User: The target is an O-methyltransferase from Mortierellaceae, with this sequence: MRLHDSSKANYPGGADKTVSALQGQLLQLLMRMTRPRRVLELGCFMGYSAMAMADGMPRGATLYTCEKDSKAARLARELFTKEGYDCSSERSIQRAVKIELLEGDAMSSLALLAKKELQFDAVFLDADKGNYINYFNFILDNNMLAQHGYILADNVLFRGMVLQSHGDSLAPLSPPPSPQLSPKTKDARLEERKSSHQKAACHMDKFNRHVMKDPRVTVAVLPIFDGLSVIMKNEN
The starting minibinder, which is the first working design, has this sequence: MDDNLVVVIVVFYNDDGSVTVIITLYDKDDPSDYVVALIHSNTGNESVISRAIRFVIGIYRAYRRLIRRLRRRR

In silico complex, binder last:
């Protein structure tokens, strides 16, 4: 499988491919706009968002990215080396921006970075949504967000789905579903997809509520793409 | 460059000392295609709120640029 293929296969789903490409371009512009010198990404996957951000970062900057899937990490590392982002040699200096891949569970990677006492000017959350609260708490509790640093979290609204998840929580008064006569495989597959999207929206609703209650931060939510949150550390 | 950019800001000062800001952004040429952003600050710190407002406007401008490029390509 070729990592550089810009076809539908590089991103899950056809509609998601178009959004992911625009999101990468937006991330690059945000790096040019804010000029962070140290960036953390949780959820490297195939490395495309990491390279998009790195291409917008200033000379001498470093991007750290975390990936737990060993196959994805291997492919991303090969891509970073091929494109000259390898931070293990003098060649990485020639590219002006380094990408350092940390393989392993995101919380374990955070702990390693905290032990090094690193602070980040920008953090991008693009991993398992059920852990976003844990990542947020750890980053703030361990002083990993630099002064004037920010956290970007994608897919925080899922326009309509977050509201449906909240409304579904209120619908326990509904009677049990009517008997189903449809073929199991077709209807079951459709219900599994709906259940998966509803679960993700529920996690993101919890994350949004958690962040809004935290006195350490100011949060902005923009309804672009599937939703974008920008979380900024309060000044004290 | 943004003679056509409209920014409408409404600030709510909540009883618990927090601040909520509603920002509506649109192009004068297409006011039906607007974006509403929310800012919430638990401390009411004006410095951070100002920075957040500027950041939201900056993000919207970047997003608008990308969408205009996409529409030119179809």
All structures and outcomes here are computed by a model: plausible, but not confirmed by any measurement. If V48I + L66R were adopted, would it be worth keeping for binding purposes?

Reply: No, binding is predicted to decline with it, so the working design stays as it was. Both positions are on the binder's helix. L66 sits among the target's L22, Q25, L26 and L29; R66 keeps only L22 and Q25 and comes close to the target's R32, a like charge. I48 gives up N234 and E235 for M232, and the binder's R51 loses its salt bridge with E235. A charged side chain probably suits that leucine patch poorly, though the two mutations aren't separated.

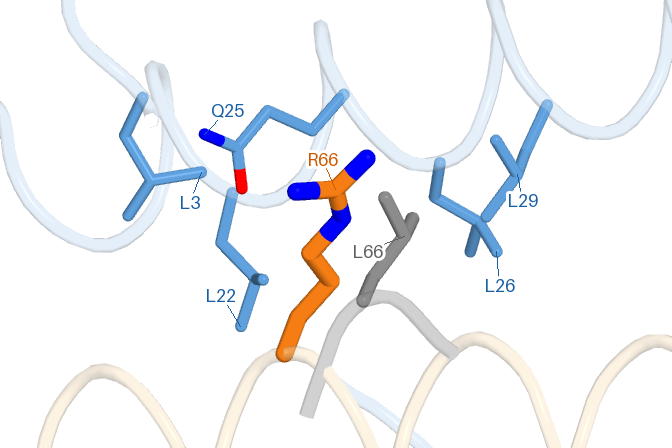
L66R on the binder, with the old side chain in gray, the new one in orange and the target's L3, L22, Q25, L26 and L29 in blue. Only one of the repeated predictions is pictured each time, with dashes for its possible hydrogen bonds; the text goes by what most predictions agree on, which may be fewer bonds.

User: Assuming the R51Q + Y63F variant were built, would it beat the working design at binding the target?

Reply: Probably not; it is predicted to fall short, and neither mutation is kept. On the helix, R51 lies against the target's H148 and M232, hydrogen-bonds to the backbone of K233 and forms a salt bridge with E235. Q51 retains only a slight contact with H148. F63 still meets the target's I224 and F225, as Y63 did. The likelier weak spot is Q51, which is neutral and polar and so replaces neither the charge pairing nor the greasy contact with M232.

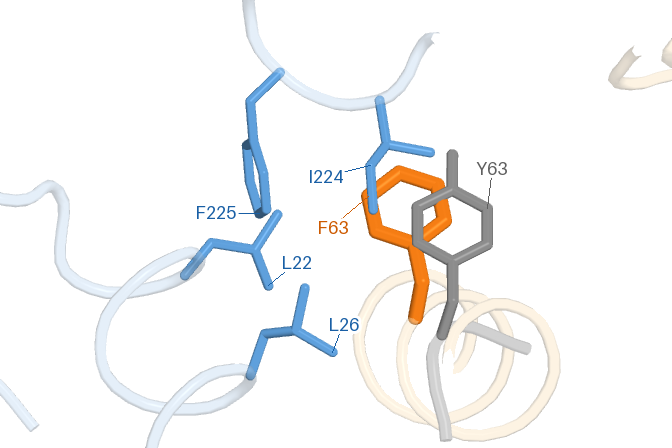
Y63F on the binder, beside the target's L22, L26, I224 and F225.

User: Does R51V + A52L + L66I leave binding intact?

Reply: Yes, essentially untouched by the model's estimate, so the working design doesn't change. V51 loses the salt bridge and hydrogen bond of R51 but still touches the target's M232. Next to it, A52 has little contact, while L52 reaches T218, V219, A220, V230 and M232. I66 keeps all four of L66's neighbours. The extra apolar contact at position 52 may offset what is lost at 51.

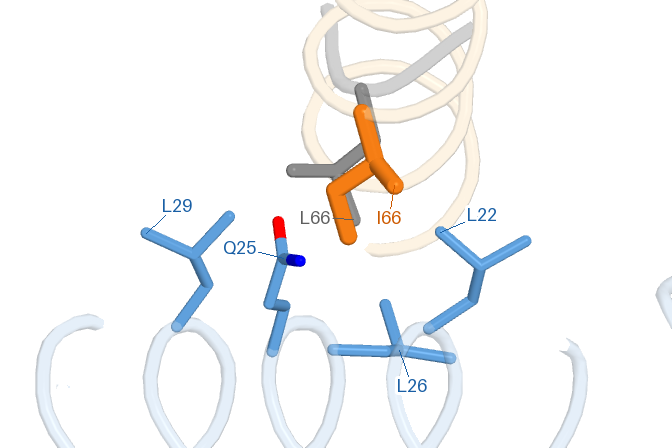
L66I on the binder, among the target's L22, Q25, L26 and L29.

User: What does H40A + N42M + Y63R do to the strength of the complex?

Reply: It weakens it greatly, according to the prediction, and the working design is retained. H40 is on a binder strand, and A40 keeps both its contact with the target's M212 and its backbone pairing with V219. In the loop, N42 hydrogen-bonds to the backbone of M212 and D214; M42 loses those bonds and rests on K213 and P215. On the helix, R63 keeps I224 but loses F225. Putting a charge in place of an aromatic ring there is a plausible cause, but the trial can't single it out.

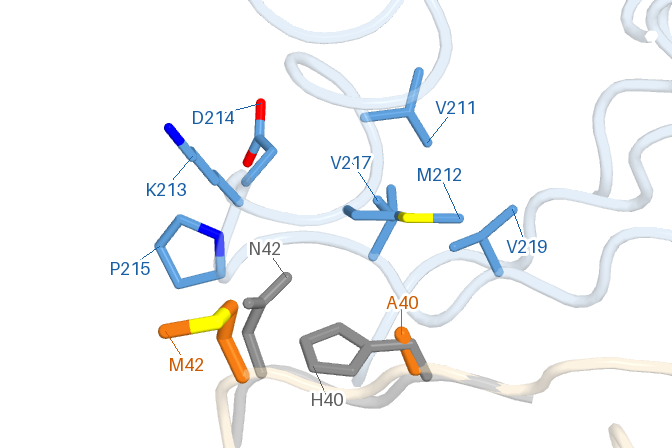
N42M and H40A on the binder, near the target's V211, M212, K213, D214, P215, V217 and V219.

User: If the A37E + I59S + L70E variant were made, would it lose grip on the target?

Reply: Yes, its grip is predicted to loosen severely, and the working design stands. A37, on a strand, touches the target's L222; I59, on the helix, touches L30 and L222; L70, near the helix's end, only grazes L22. With the mutations, the model no longer places these residues reliably, so there are no new contacts to compare. Two acids and a polar serine replacing apolar side chains probably undermine a greasy interface, but their shares can't be told apart.

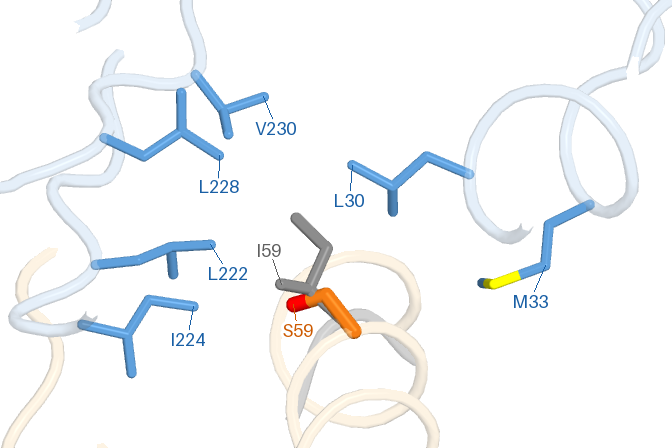
I59S on the binder, near the target's L30, M33, L222, I224, L228 and V230.

User: If L38I + S47E + A62L were adopted, would it be worth keeping for binding purposes?

Reply: Not especially; binding is expected to barely change, and the mutations aren't carried forward. On the strand, I38 keeps L38's backbone pairing with the target's V221. At the start of the helix, S47 hydrogen-bonds to E235, whereas E47 sets a like charge near it. Further along, A62 touches L29, and L62 adds M33. That added apolar contact may balance the unfavourable charge.

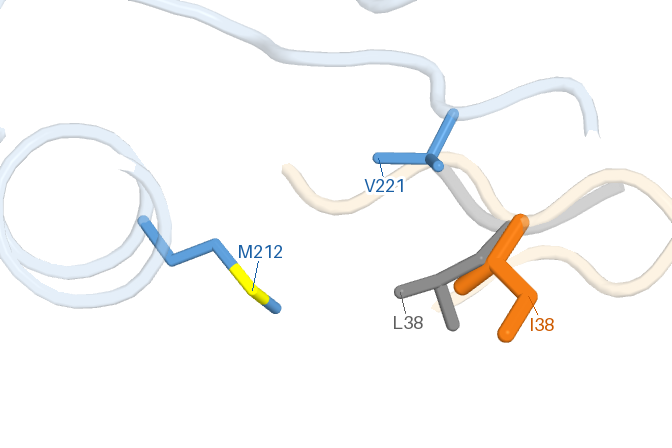
L38I on the binder, beside the target's M212 and V221.

User: Assuming the I39T + I59W variant were built, would it beat the working design at binding the target?

Reply: Probably not; the prediction puts it far behind, so the working design is unchanged. On the strand, I39 sits against the target's A220, while T39 makes only faint contact with V219 and A220. On the helix, W59 touches more than I59 did: L30, M33, L222, P223 and I224. Yet A37 loses L222, and S47 and V48 both lose E235. Tryptophan's bulk may disturb its neighbours, but the contacts don't fully explain so large a drop.

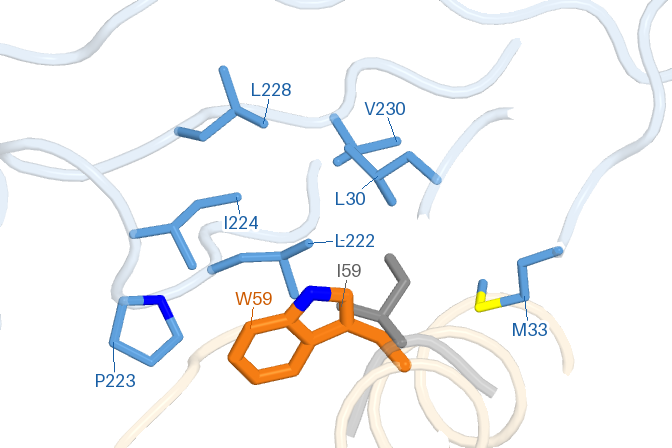
I59W on the binder, near the target's L30, M33, L222, P223, I224, L228 and V230.

User: Does N42P + A62I leave binding intact?

Reply: Yes, and it is predicted to improve it, so both mutations enter the working design. In the loop, P42 gives up N42's hydrogen bonds to the backbone of the target's M212 and D214, but lies against K213, D214 and P215. On the helix, I62 touches L26 as well as A62's L29. Elsewhere on the binder, F55 gains L30, I59 gains L228 and R69 gains L3. The larger apolar side chain at 62 may help, though the gain belongs to the pair.

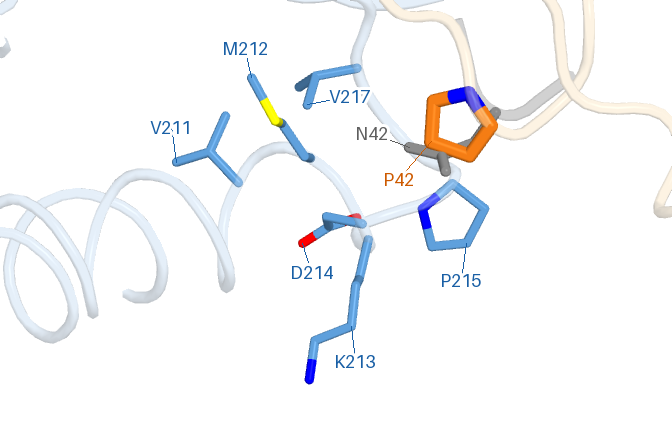
N42P on the binder, near the target's V211, M212, K213, D214, P215 and V217.

User: With N42P and A62I now in place, what does V36I + V48T + A52M do to the strength of the complex?

Reply: It strengthens it again, by the model's reckoning, and all three mutations are carried forward. I36, on a strand, touches the target only lightly, as V36 did. On the helix, T48 keeps T218 and N234 and adds a side-chain hydrogen bond to the backbone of E235. A52 has little contact, but M52 reaches T218, V219, A220, V230, I231 and M232. That long apolar side chain is a likely contributor, although nothing here isolates it.

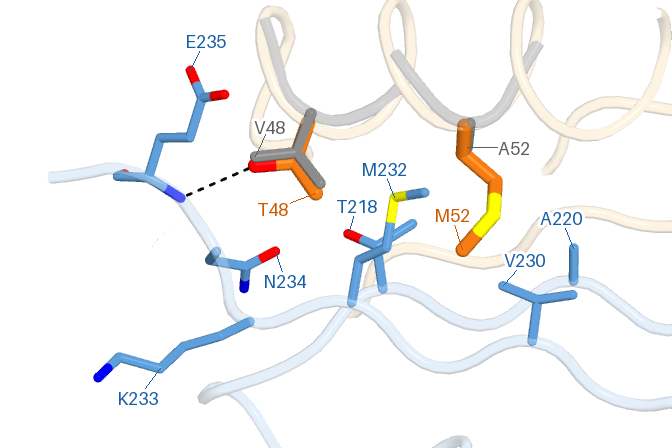
V48T and A52M on the binder, near the target's T218, A220, V230, M232, K233, N234 and E235.

User: From this updated working design, if the L38V + N45Q variant were made, would it lose grip on the target?

Reply: No, its grip is predicted to stay about the same, and the working design stays too. On the strand, the smaller V38 loses L38's contact with the target's M212 but keeps the backbone pairing with V221. In the loop, Q45 preserves N45's contact with N234 and its hydrogen bond to the backbone of E235, and also touches E235 itself. T43 and T48 each lose a hydrogen bond. The retained pairings may be enough to hold binding level.

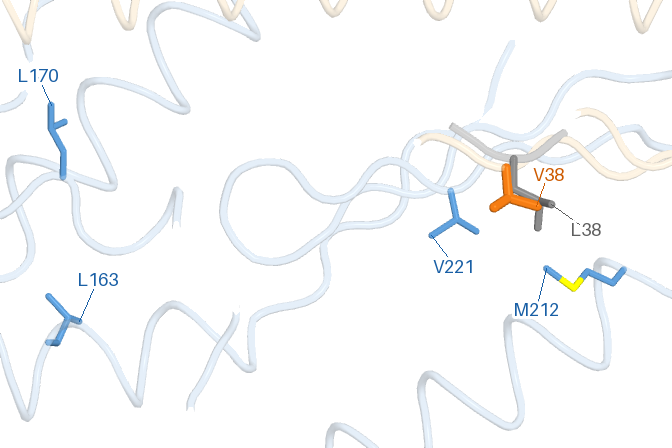
L38V on the binder, near the target's L163, L170, M212 and V221.

User: If S47R + G58L were adopted, would it be worth keeping for binding purposes?

Reply: Not especially; the model sees little change, and neither is kept. Both are on the helix. R47 loses S47's hydrogen bond to the target's E235 but still lies against it, with opposite charge. G58 grazes M33, and L58 makes firmer contact there, while the binder's F55 lets go of M33 and L70 of L22. The new apolar contact probably just trades places with old ones.

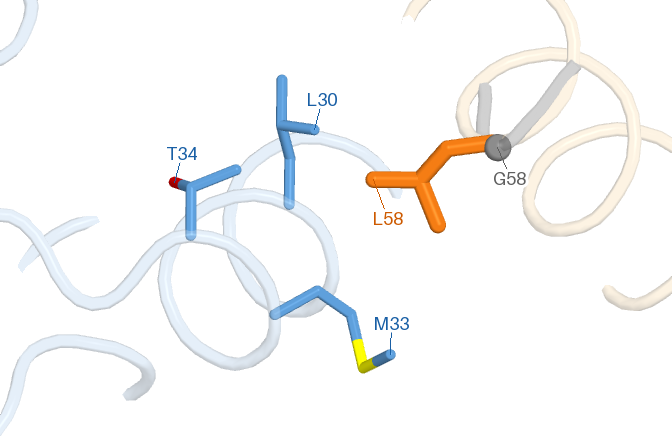
G58L on the binder, near the target's L30, M33 and T34.

User: Assuming the T43E + S47R + S50R variant were built, would it beat the working design at binding the target?

Reply: Probably not; they are predicted to be even, so nothing is carried forward. In the loop, E43 keeps T43's contact with the target's P215 but loses the hydrogen bond to N234. R47 again swaps a hydrogen bond to E235 for contact with it. On the helix, position 50 has no steady target contact as S or R, which probably makes it tolerant.

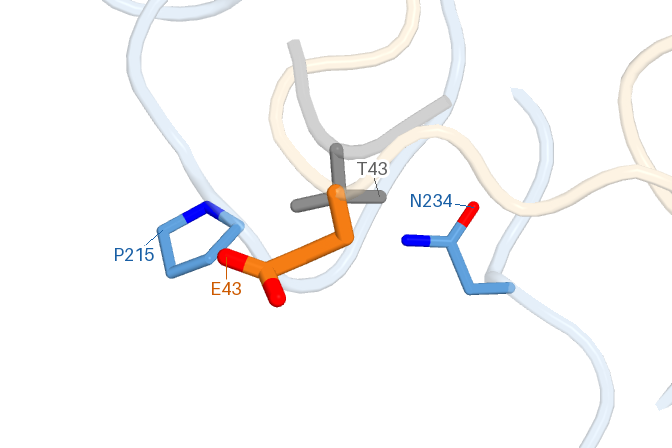
T43E on the binder, beside the target's P215 and N234.

User: Does L38V + I67M leave binding intact?

Reply: Yes, essentially untouched as far as the model can tell, and the working design remains. V38 once more gives up the target's M212 and keeps its backbone pairing with V221. On the helix, I67 only grazes L22, and M67 has no steady contact, so there is little to lose. The binder's V35 gains I224, which may help keep things level.

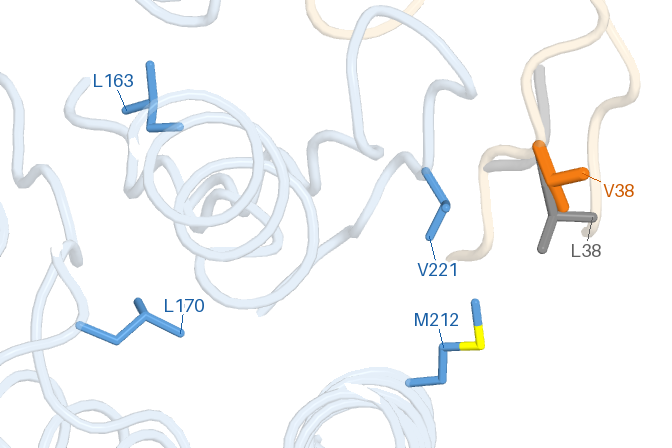
L38V on the binder, this time tried with I67M, near the target's L163, L170, M212 and V221.

User: What does S47R + F55L + R71E do to the strength of the complex?

Reply: Nothing notable is predicted, and the working design is not replaced. On the helix, F55 touches the target's L30, M33, T34, Y150, V230 and M232; the smaller L55 keeps only Y150 and M232. R47 stays against E235, and position 71 lacks steady contact either way. T48 gains M232 and I59 gains L30, which may compensate for the missing ring, though the contacts alone don't settle it.

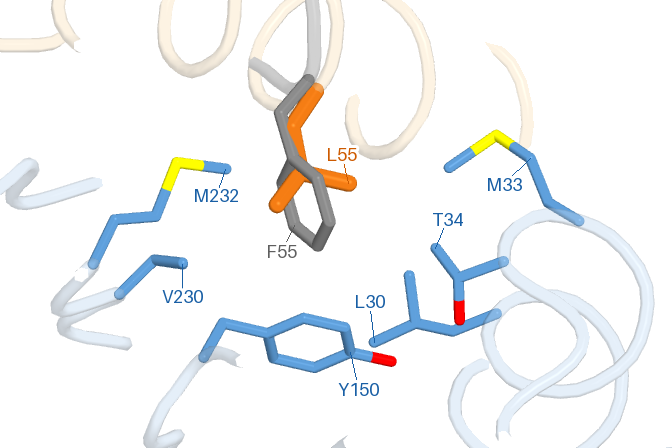
F55L on the binder, near the target's L30, M33, T34, Y150, V230 and M232.

User: If the L38Y + H40V + R51Y variant were made, would it lose grip on the target?

Reply: No, its grip is expected to stay the same, and the working design holds. On the strand, Y38 keeps L38's contact with the target's M212 and its backbone pairing with V221, and V40 keeps everything H40 had. On the helix, Y51 loses R51's salt bridge with E235 and its ties to H148, but still covers M232. Keeping that apolar contact may be what makes the lost charge tolerable.

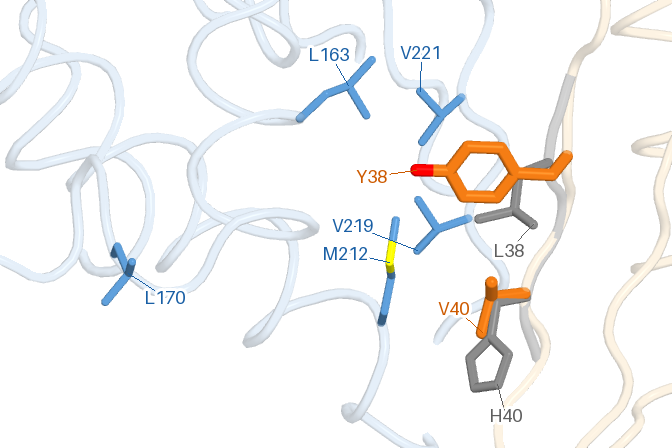
L38Y and H40V on the binder, near the target's L163, L170, M212, V219 and V221.

User: If L38V + P42A + S47R were adopted, would it be worth keeping for binding purposes?

Reply: Not especially; binding is predicted to hold about level, so the mutations are left out. In the loop, A42 keeps K213 but loses P42's contacts with the target's D214 and P215. V38 and R47 behave as before, while S41 and T43 lose hydrogen bonds to T218 and N234. Why these losses cost so little isn't clear from the contacts.

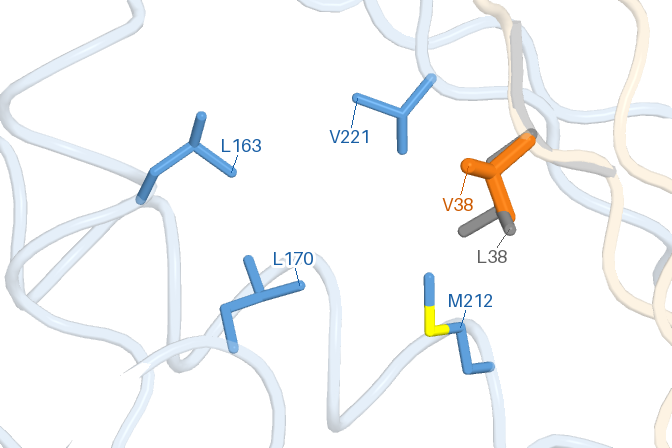
L38V on the binder, this time tried with P42A and S47R, near the target's L163, L170, M212 and V221.

User: Which design is best overall?

Reply: The working design that has stood since V36I + V48T + A52M joined N42P + A62I. It is predicted to bind better than the starting one, and its sequence is: MDDNLVVVIVVFYNDDGSVTVIITLYDKDDPSDYVIALIHSPTGNESTISRMIRFVIGIYRIYRRLIRRLRRRR

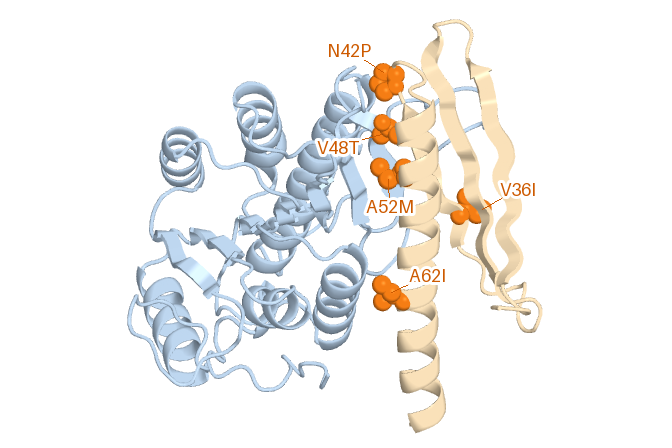
The whole final complex, with the target in pale blue, the binder in pale orange and the side chains that differ from the start as orange spheres.

User: So what does this target want from a binder?

Reply: The predictions favor an apolar helix face against the target's greasy surface. Positions 59, 62 and 66 meet its leucines and call for medium-sized apolar side chains: I or L at 66, I at 62, and I at 59, where variants with S or W fared far worse, each alongside other mutations. At 52, a long apolar side chain such as M gains many contacts. F55 has the widest reach, though L is tolerated in combination. At 63, an aromatic ring suits I224 and F225; R there appears in a much weaker variant.

On the strand, keep 37 and 39 apolar, as E and T there also appear in much weaker variants. Position 38 accepts L, I, V or Y while its backbone pairing with V221 persists. Near E235, T48 offers a hydrogen bond, and 47 tolerates S, R and even E. R51 can pair with E235, yet V and Y, which still cover M232, hold level in combination, whereas Q does not. In the loop, P42 belongs to the best design, but A there is about as good in combination.

Above all, avoid placing charged or small polar side chains against the leucine patch. Most mutations were tried together, so these remain leanings rather than rules.